# Side-chain swaps in an antibody Fv against a streptococcal Rho termination factor N-terminal domain-containing protein

The *Streptococcus* target, possibly one domain of the full protein: MKKYIKENQVYTVQEGSELETQLIADGFEELAEDAKSELGKLNVKELTALALSHGLEVPEKAKKPEILKLLESNGVTIDE

The starting Fv: VH: EVKLEESGGGLVQPGGSMKLSCAASGFTFSLFIMDWVRQSPEKGLEWVAEINIEKLGGAIHYAESVKGRFTVSRDDSKSSVYLQMNSLRAEDTGIYYCSGRSRVYWGQGTLVTVSA VL: QVVLTQSPGIMSASPGEKVTITCSASSSVDEIYWFQQKPGTSPKLWIYSTSSLASGVPARFRGSGSGTSYSLTISRMEAEDAATYYCQQDDDDSVTFGGGTKLEIK

Folding the sequences together gives this model.
Amino acid sequence: MKKYIKENQVYTVQEGSELETQLIADGFEELAEDAKSELGKLNVKELTALALSHGLEVPEKAKKPEILKLLESNGVTIDE
Amino acid sequence: EVKLEESGGGLVQPGGSMKLSCAASGFTFSLFIMDWVRQSPEKGLEWVAEINIEKLGGAIHYAESVKGRFTVSRDDSKSSVYLQMNSLRAEDTGIYYCSGRSRVYWGQGTLVTVSA
Amino acid sequence: QVVLTQSPGIMSASPGEKVTITCSASSSVDEIYWFQQKPGTSPKLWIYSTSSLASGVPARFRGSGSGTSYSLTISRMEAEDAATYYCQQDDDDSVTFGGGTKLEIK
Repeated sequence: MKKYIKENQVYTVQEGSELETQLIADGFEELAEDAKSELGKLNVKELTALALSHGLEVPEKAKKPEILKLLESNGVTIDE
Repeated sequence: EVKLEESGGGLVQPGGSMKLSCAASGFTFSLFIMDWVRQSPEKGLEWVAEINIEKLGGAIHYAESVKGRFTVSRDDSKSSVYLQMNSLRAEDTGIYYCSGRSRVYWGQGTLVTVSA
Repeated sequence: QVVLTQSPGIMSASPGEKVTITCSASSSVDEIYWFQQKPGTSPKLWIYSTSSLASGVPARFRGSGSGTSYSLTISRMEAEDAATYYCQQDDDDSVTFGGGTKLEIK
């Protein structure tokens, strides 16, 4: 299974399917699985520190999915 | 390749002091929170201390069992984290691991033995 | 602080058996991490975010749970799965580990 994103729409598709081909043609980009899995390993305190160090605002008592979405939406990777 | 390497362990008498060091490489050290975690046969894995990144003020937290006796510090220019241990007790005996990035990375550990 | 209680403390399983290890929290937590440790080595991150397998972890492993009740399951025991497994939480300013479960192969 692979995930593809364009703007705020995410689709999960089987590798090599006709749907995958159509998503690529429509301008969807594959979500990098390694980068996503590395951020997901970080806890809330670490994700908060990463976001704040990049000048992002983190809501008080934000949950892990919210911080992950914030980082991904701003192109933050684990190595920068 | 990420590498964490602890040093400074050994034998010490109760009431003594010891300083552990951890040298890091293979990642941008200054961006990540660092921890010390220890292990003994009696208690298994036990978190000891954490130190946040310097850019955000370097906040420190300790396990209740070590408060007032242990001091964690970091030096980002040397990619290193330290644990100063004072007033050591027999129950502080164990393998001390340096750990980071939400405990995704672990060093090999350094043995601390507190025995009369 | 949140106390994590693992059960059982020690267990044995034959190759091919299903294994379930539990981790109970004294109060609700948002997620559990699992670590595998073999003798003479450092702990390795095995499962994160309750149910996500770390890189290189075999698909026979599964993490599940919510609130105060979490588990690690091996669908079919393999000899290489013999190790000690620790659960961990870090929802607050402190980190706690479960007492560990030593899993042995028969």

The site was largely helical. Target Leu42, Asn43 and Glu46 lay among Lys41, Lys45, Lys63 and Lys64, with Ile78 on a nearby loop. Numbering is sequential along each chain, not by an antibody scheme.

Every structure here was modeled, and every binding outcome is a prediction from that model, not a measurement. Each variant was built on the template, the best design so far, initially the starting Fv.

## Light-chain Tyr48→Asp/Ser49→Thr

Framework Tyr48 rested against target Ser37, Gly40 and Lys41, while Ser49 in CDR-L2 hydrogen-bonded to target Lys64 and the Gly40 backbone. The swaps were predicted to destabilize the complex. Asp48 formed salt bridges with target Lys36 and Lys64, but Thr49 only grazed Lys64, and light-chain Glu31 lost its bridge there. The new charge pairs apparently could not replace the lost packing and bonds.

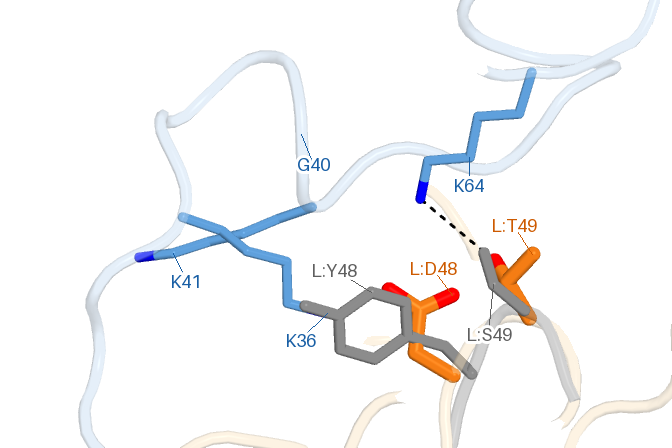
Light-chain Tyr48→Asp/Ser49→Thr near target Lys36, Gly40, Lys41 and Lys64, with old side chains gray, new ones orange and target residues blue. Dashes in these pictures mark polar contacts in a single prediction; the discussion ignores those that don't recur across predictions.

## Heavy-chain Ile33→Leu/Ser102→Phe

Ile33 in CDR-H1 touched target Lys45 and Glu46. Ser102 in CDR-H3 nestled against target Leu42 and Asn43, hydrogen-bonding to Asn43 and Glu46. This variant was expected to be a much weaker binder. No reliable pose emerged, possibly because a phenyl ring could not fit where serine had.

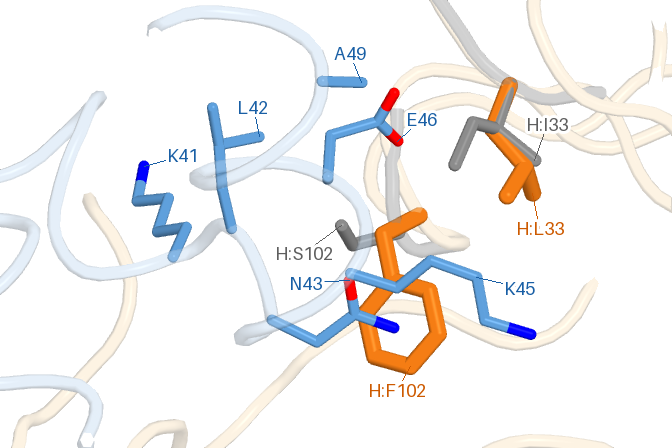
Heavy-chain Ile33→Leu/Ser102→Phe overlaid on the template's pose beside target Asn43, Lys45 and Glu46.

## Heavy-chain Arg101→Ser / light-chain Asp91→Ser

Arg101 in CDR-H3 leaned on target Ile78, while Asp91 in CDR-L3 had no consistent partner. The pair was expected to reduce affinity. Ser101 only brushed target Leu42 and Glu46, heavy-chain Ser102 lost its bonds to Glu46, and light-chain Asp93 lost its bridge to target Lys45. The old residues may have helped position their loops.

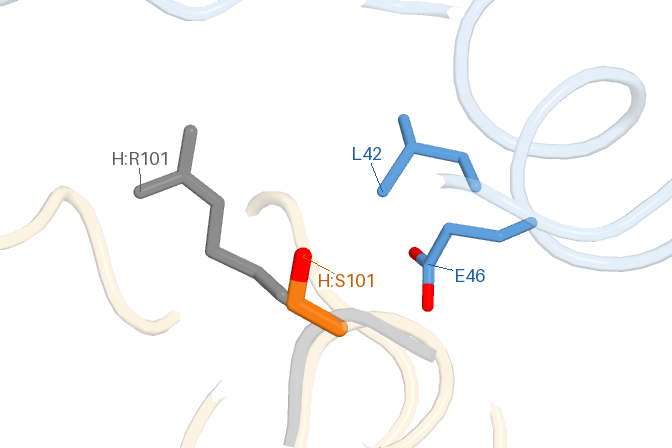
Heavy-chain Arg101→Ser beside target Leu42 and Glu46.

## Heavy-chain Ile33→Lys / light-chain Asp93→Glu

Both original residues met target Lys45, Ile33 through packing and Asp93 in CDR-L3 through a salt bridge. A weaker binder was expected. Lys33 kept contact with target Glu46 but not Lys45, and Glu93 found no lasting partner. Other CDR-L3 residues reached Lys45, apparently without making up the loss.

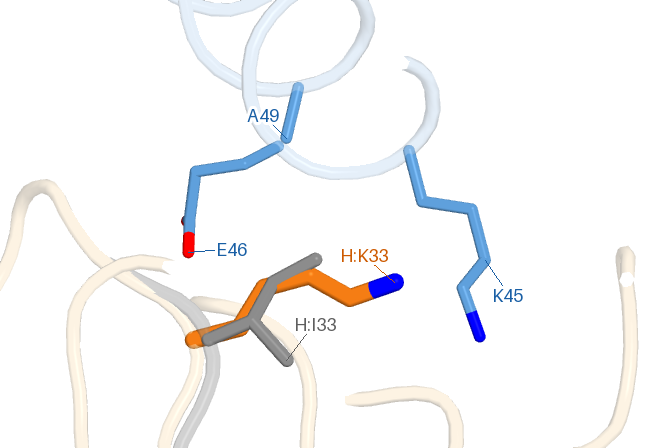
Heavy-chain Ile33→Lys with target Lys45, Glu46 and Ala49.

## Heavy-chain Ser102→Arg / light-chain Tyr33→Arg

Ser102 bonded to target Asn43 and Glu46. Tyr33 in CDR-L1 hydrogen-bonded to target Lys64 and the backbone from Lys41 to Asn43. The two arginines were predicted to destabilize the complex severely. The Fv could not be placed with confidence, but long cations plausibly suited this lysine-rich surface poorly.

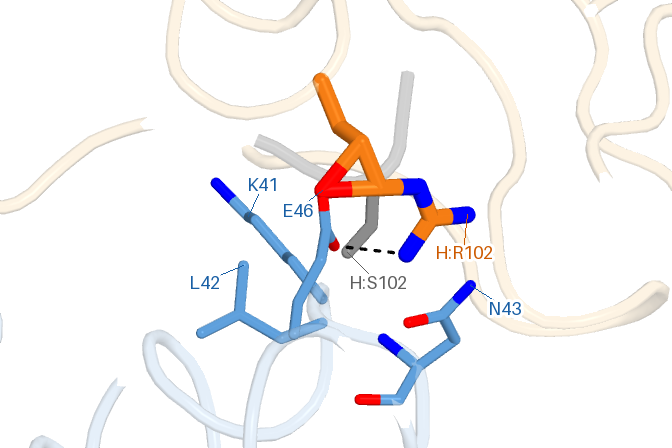
Heavy-chain Ser102→Arg with target Lys41, Leu42, Asn43 and Glu46.

## Heavy-chain Leu31→Asn/Ser102→Ala

Leu31 in CDR-H1 skimmed target Glu46, Ser53, Asp79 and Glu80, while Ser102 bonded to target Asn43 and Glu46. The swaps were expected to reduce affinity sharply. Asn31 stayed peripheral, and Ala102 kept serine's packing but none of its hydrogen bonds. That pointed to the missing hydroxyl, although the swaps were not separated.

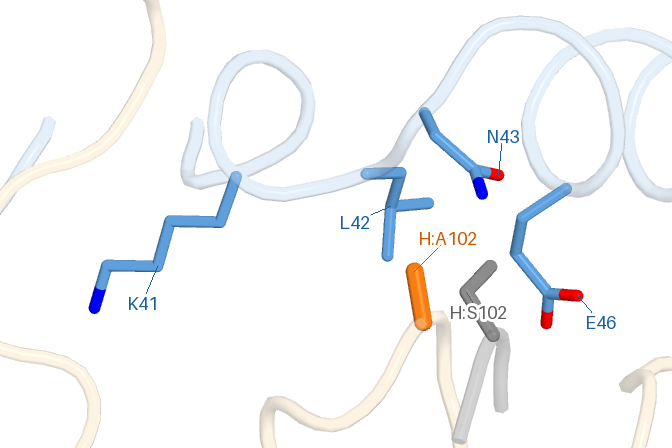
Heavy-chain Ser102→Ala beside target Leu42, Asn43 and Glu46.

## Light-chain Glu31→His/Tyr33→Gln

In CDR-L1, Glu31 formed a salt bridge with target Lys64, and Tyr33 bonded to that lysine and the target backbone. The variant was expected to be a far weaker binder. His31 touched Lys64 without the bridge, and Gln33 made no stable contact, probably lacking tyrosine's reach.

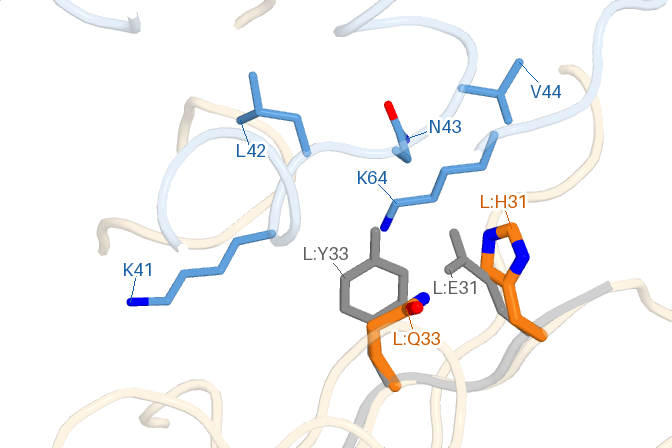
Light-chain Glu31→His/Tyr33→Gln near target Lys41, Asn43 and Lys64.

## Heavy-chain Arg101→Tyr/Ser102→Thr

Arg101 lay against target Ile78, and Ser102 linked target Asn43 and Glu46. Replacing both was predicted to destabilize the complex greatly. Tyr101 settled on target Leu42, while Thr102 scarcely reached Glu46. A hydroxyl alone seemed insufficient, perhaps because threonine's methyl group or the neighboring ring displaced it.

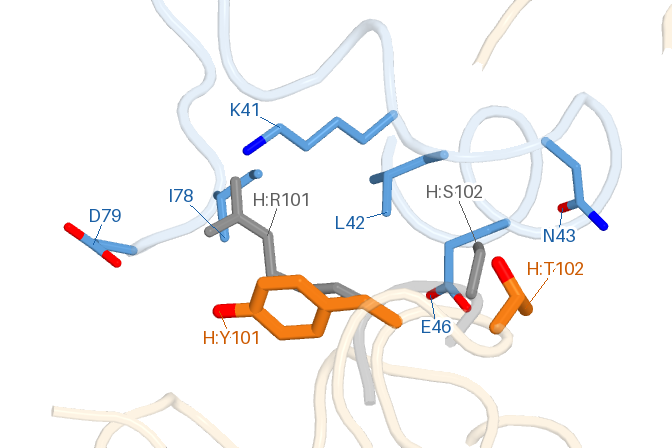
Heavy-chain Arg101→Tyr/Ser102→Thr with target Leu42, Asn43, Glu46 and Ile78.

## Heavy-chain Arg101→Asn/Ser102→Arg

The same CDR-H3 pair contacted target Ile78, Leu42, Asn43 and Glu46. These swaps were expected to reduce affinity steeply. With no trustworthy pose, crowding by arginine at position 102 remained only a plausible explanation.

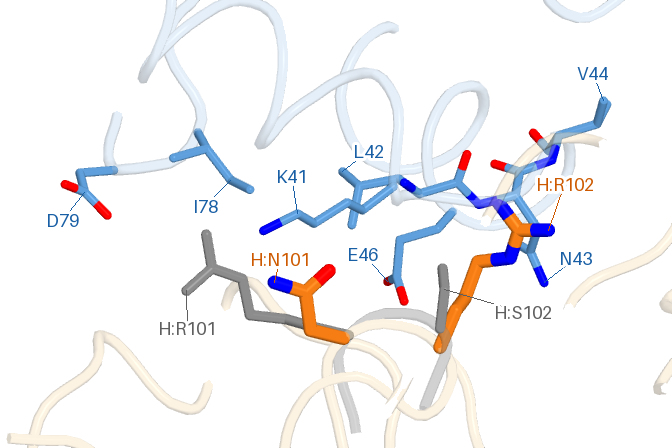
Heavy-chain Arg101→Asn/Ser102→Arg overlaid on the template's pose near target Asn43, Glu46 and Ile78.

## Heavy-chain Leu31→Tyr/Phe32→Lys

Leu31 made only glancing contacts, whereas Phe32 in CDR-H1 pressed against target Glu46 and Ile78. A much weaker binder was expected. Tyr31 gained packing with target Ser53, His54 and Glu80, but Lys32 made only faint contacts, and heavy-chain Ser102 lost its bonds to Glu46. The ring at position 32 may have supported that polar network.

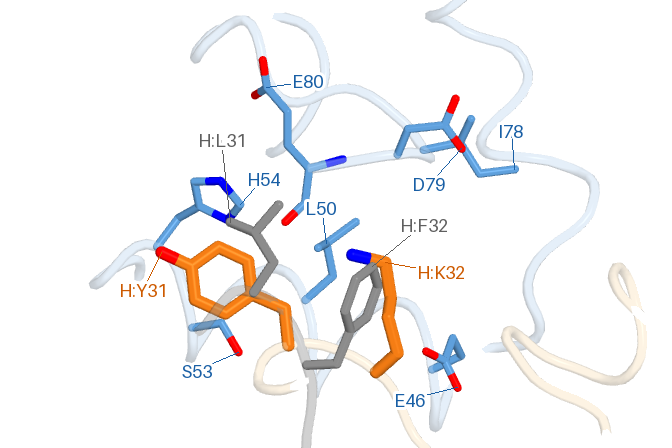
Heavy-chain Leu31→Tyr/Phe32→Lys with target Glu46, Ser53, His54, Ile78 and Glu80.

## Heavy-chain Phe32→Gln/Ser102→Tyr

Phe32 and Ser102 both engaged target Glu46, by packing and hydrogen bonding respectively. The swaps were predicted to destabilize the complex markedly. The pose was uncertain, though removing one packed ring and forcing another into serine's space could both have contributed.

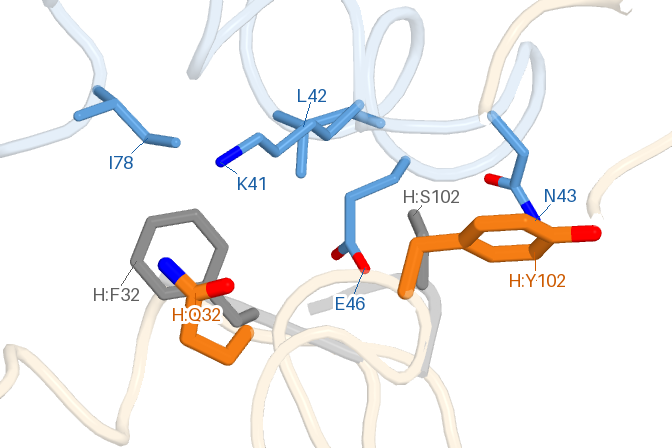
Heavy-chain Phe32→Gln/Ser102→Tyr overlaid on the template's pose beside target Asn43, Glu46 and Ile78.

## Heavy-chain Ile33→Leu / light-chain Asp30→Trp

Ile33 touched target Lys45 and Glu46, and Asp30 in CDR-L1 formed a salt bridge with target Lys63. The combination was expected to reduce affinity greatly. Leu33 preserved isoleucine's contacts, while Trp30 lay against target Lys63 and Pro65. The lost charge pair was a likely cost, but the contacts did not fully explain so large a drop.

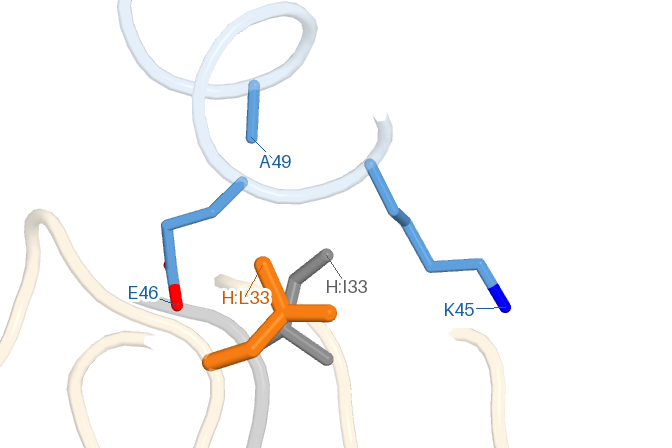
Heavy-chain Ile33→Leu with target Lys45, Glu46 and Ala49.

## Heavy-chain Ile33→Val/Ser102→Gly

Ile33 packed against target Lys45 and Glu46, and Ser102 bonded to target Asn43 and Glu46. Shrinking both was predicted to destabilize the complex. Only Glu46 remained in touch with them, through packing with Val33 and a bond to the Gly102 backbone. The penalty was milder than in the earlier Ser102 variants, perhaps because glycine kept that bond without crowding.

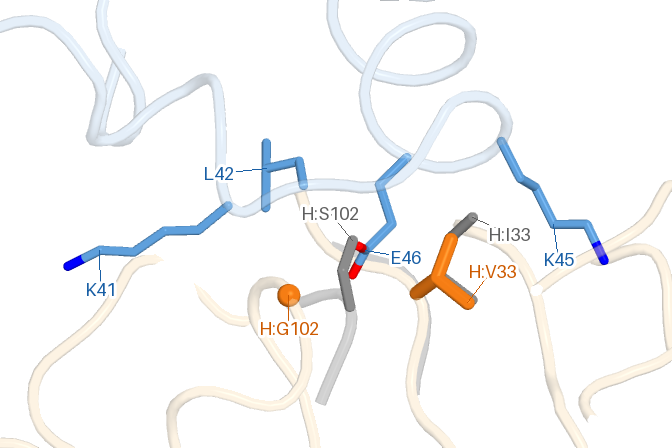
Heavy-chain Ile33→Val/Ser102→Gly near target Leu42, Lys45 and Glu46.

## Heavy-chain Ser102→Tyr / light-chain Asp92→Leu

Ser102 sat against target Leu42 and Asn43, while Asp92 in CDR-L3 just reached target Lys45. This variant was expected to be a far weaker binder. As with the earlier tyrosine at position 102, no dependable pose formed, suggesting a steric limit.

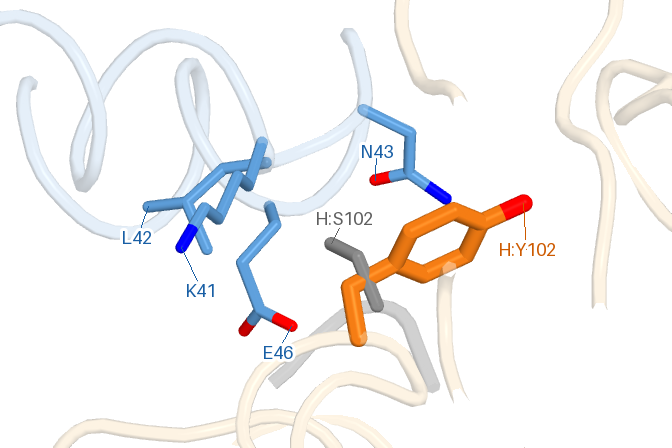
Heavy-chain Ser102→Tyr overlaid on the template's pose near target Leu42, Asn43 and Glu46.

## Heavy-chain Ser102→Phe / light-chain Ser52→Asn

Ser102 bonded to target Asn43 and Glu46, whereas Ser52 in CDR-L2 had no persistent contact. The swaps were predicted to destabilize the complex heavily. The pose was unresolved, and phenylalanine seemed the likelier cause, since it replaced a closely engaged residue.

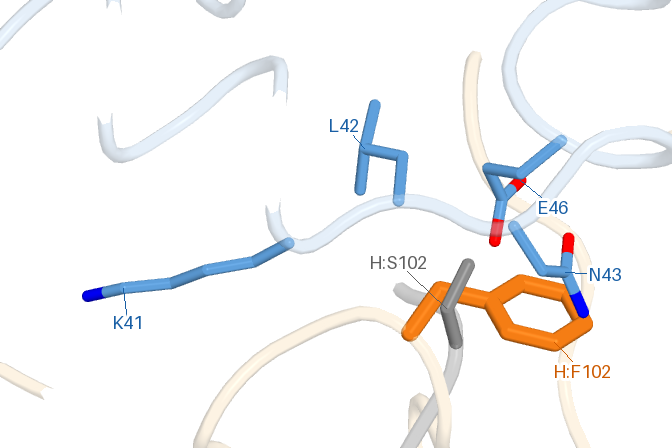
Heavy-chain Ser102→Phe overlaid on the template's pose beside target Leu42, Asn43 and Glu46.

## Heavy-chain Leu31→Phe/Phe32→Trp

Leu31 skimmed the edge of the site, and Phe32 rested on target Glu46 and Ile78. The swaps were expected to enhance affinity, and this variant became the template. Trp32 kept both contacts and added target Leu42, which heavy-chain Arg101 now touched too. Phe31 merely grazed Glu46, so the broader indole was the likelier contributor, though it was not tested alone.

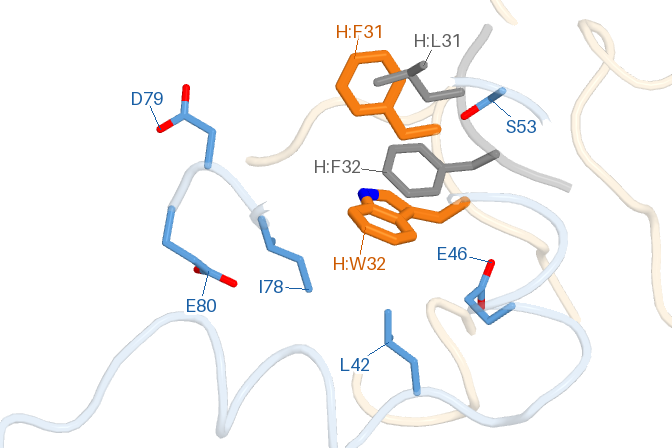
Heavy-chain Leu31→Phe/Phe32→Trp with target Leu42, Glu46 and Ile78.

## Heavy-chain Glu50→Asp / light-chain Glu31→Tyr

Glu50 in CDR-H2 formed a salt bridge with target Lys45, as Glu31 did with target Lys64. The pair was predicted to stabilize the complex, and both swaps joined the template. Asp50 kept its bridge, and Lys45 gained a hydrogen bond with heavy-chain His61 while losing light-chain Asp93. Tyr31 lay across target Asn43, Val44 and Lys64 and bonded to the Val44 backbone. These additions may have outweighed the lost salt bridges and two lost hydrogen bonds from light-chain Tyr33.

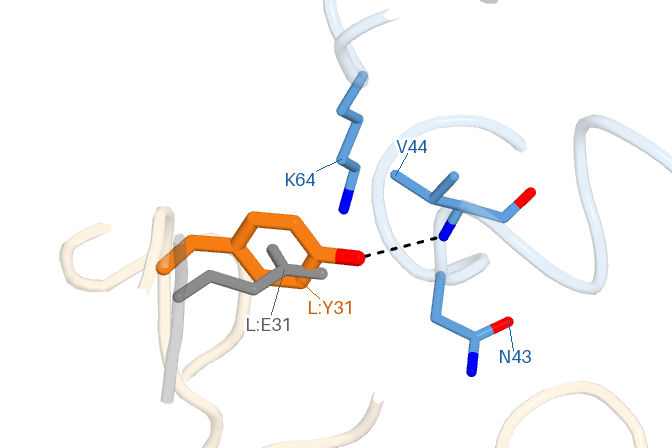
Light-chain Glu31→Tyr with target Asn43, Val44 and Lys64.

## Heavy-chain Ser102→Gly / light-chain Tyr31→Pro

Both template residues touched target Asn43, with Ser102 also bonding to target Glu46 and Tyr31 to target Val44. A much weaker binder was expected, and the template stood. Gly102 retained only a backbone bond to Glu46, and Pro31 had no steady partner. Stripping contacts from both chains around Asn43 probably accounted for the loss.

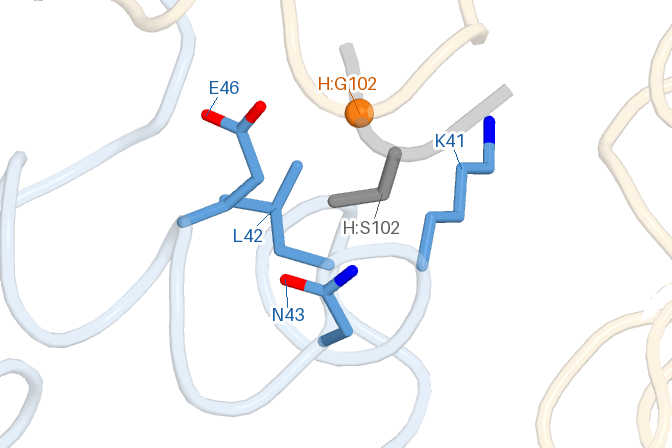
Heavy-chain Ser102→Gly beside target Leu42, Asn43 and Glu46.

## The final design and the target's preferences

The best design carried heavy-chain Leu31→Phe/Phe32→Trp/Glu50→Asp and light-chain Glu31→Tyr. It had a confidently modeled interface and was expected to be a stronger binder than the starting Fv.

Its sequence: VH: EVKLEESGGGLVQPGGSMKLSCAASGFTFSFWIMDWVRQSPEKGLEWVADINIEKLGGAIHYAESVKGRFTVSRDDSKSSVYLQMNSLRAEDTGIYYCSGRSRVYWGQGTLVTVSA VL: QVVLTQSPGIMSASPGEKVTITCSASSSVDYIYWFQQKPGTSPKLWIYSTSSLASGVPARFRGSGSGTSYSLTISRMEAEDAATYYCQQDDDDSVTFGGGTKLEIK

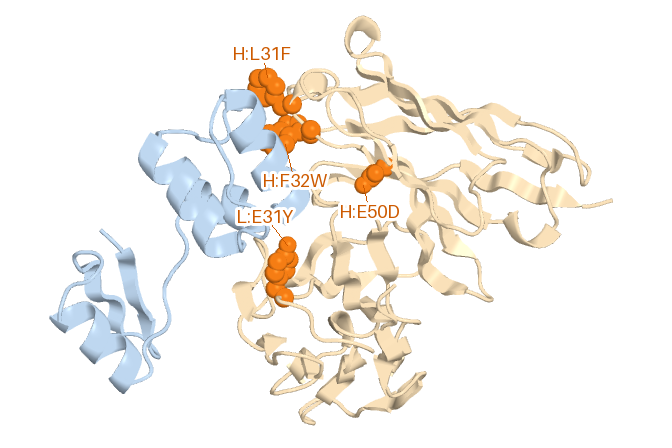
The whole final complex, with the target pale blue, the binder pale orange and side chains that differ from the start as orange spheres.

The predictions favored a small hydrogen-bonding serine at heavy-chain 102, facing target Asn43 and Glu46. Every variant that replaced it fared worse, although each also carried a second swap. Around it they favored aromatics: heavy-chain Trp32 over target Leu42, Glu46, Leu50 and Ile78, and light-chain Tyr31, Tyr33 and Tyr48 along target Gly40 to Val44. Heavy-chain Ile33 and Arg101 supplied further packing, while the short acids heavy-chain Asp50 and light-chain Asp30 paired with target Lys45 and Lys63.

The predictions disfavored bulk or loss of the hydroxyl at heavy-chain 102, new positive charges in the interface, and trading contacting rings for charged or amide side chains. Despite the target's many lysines, the preferred designs had tyrosine rather than an acid at light-chain 31 and 48.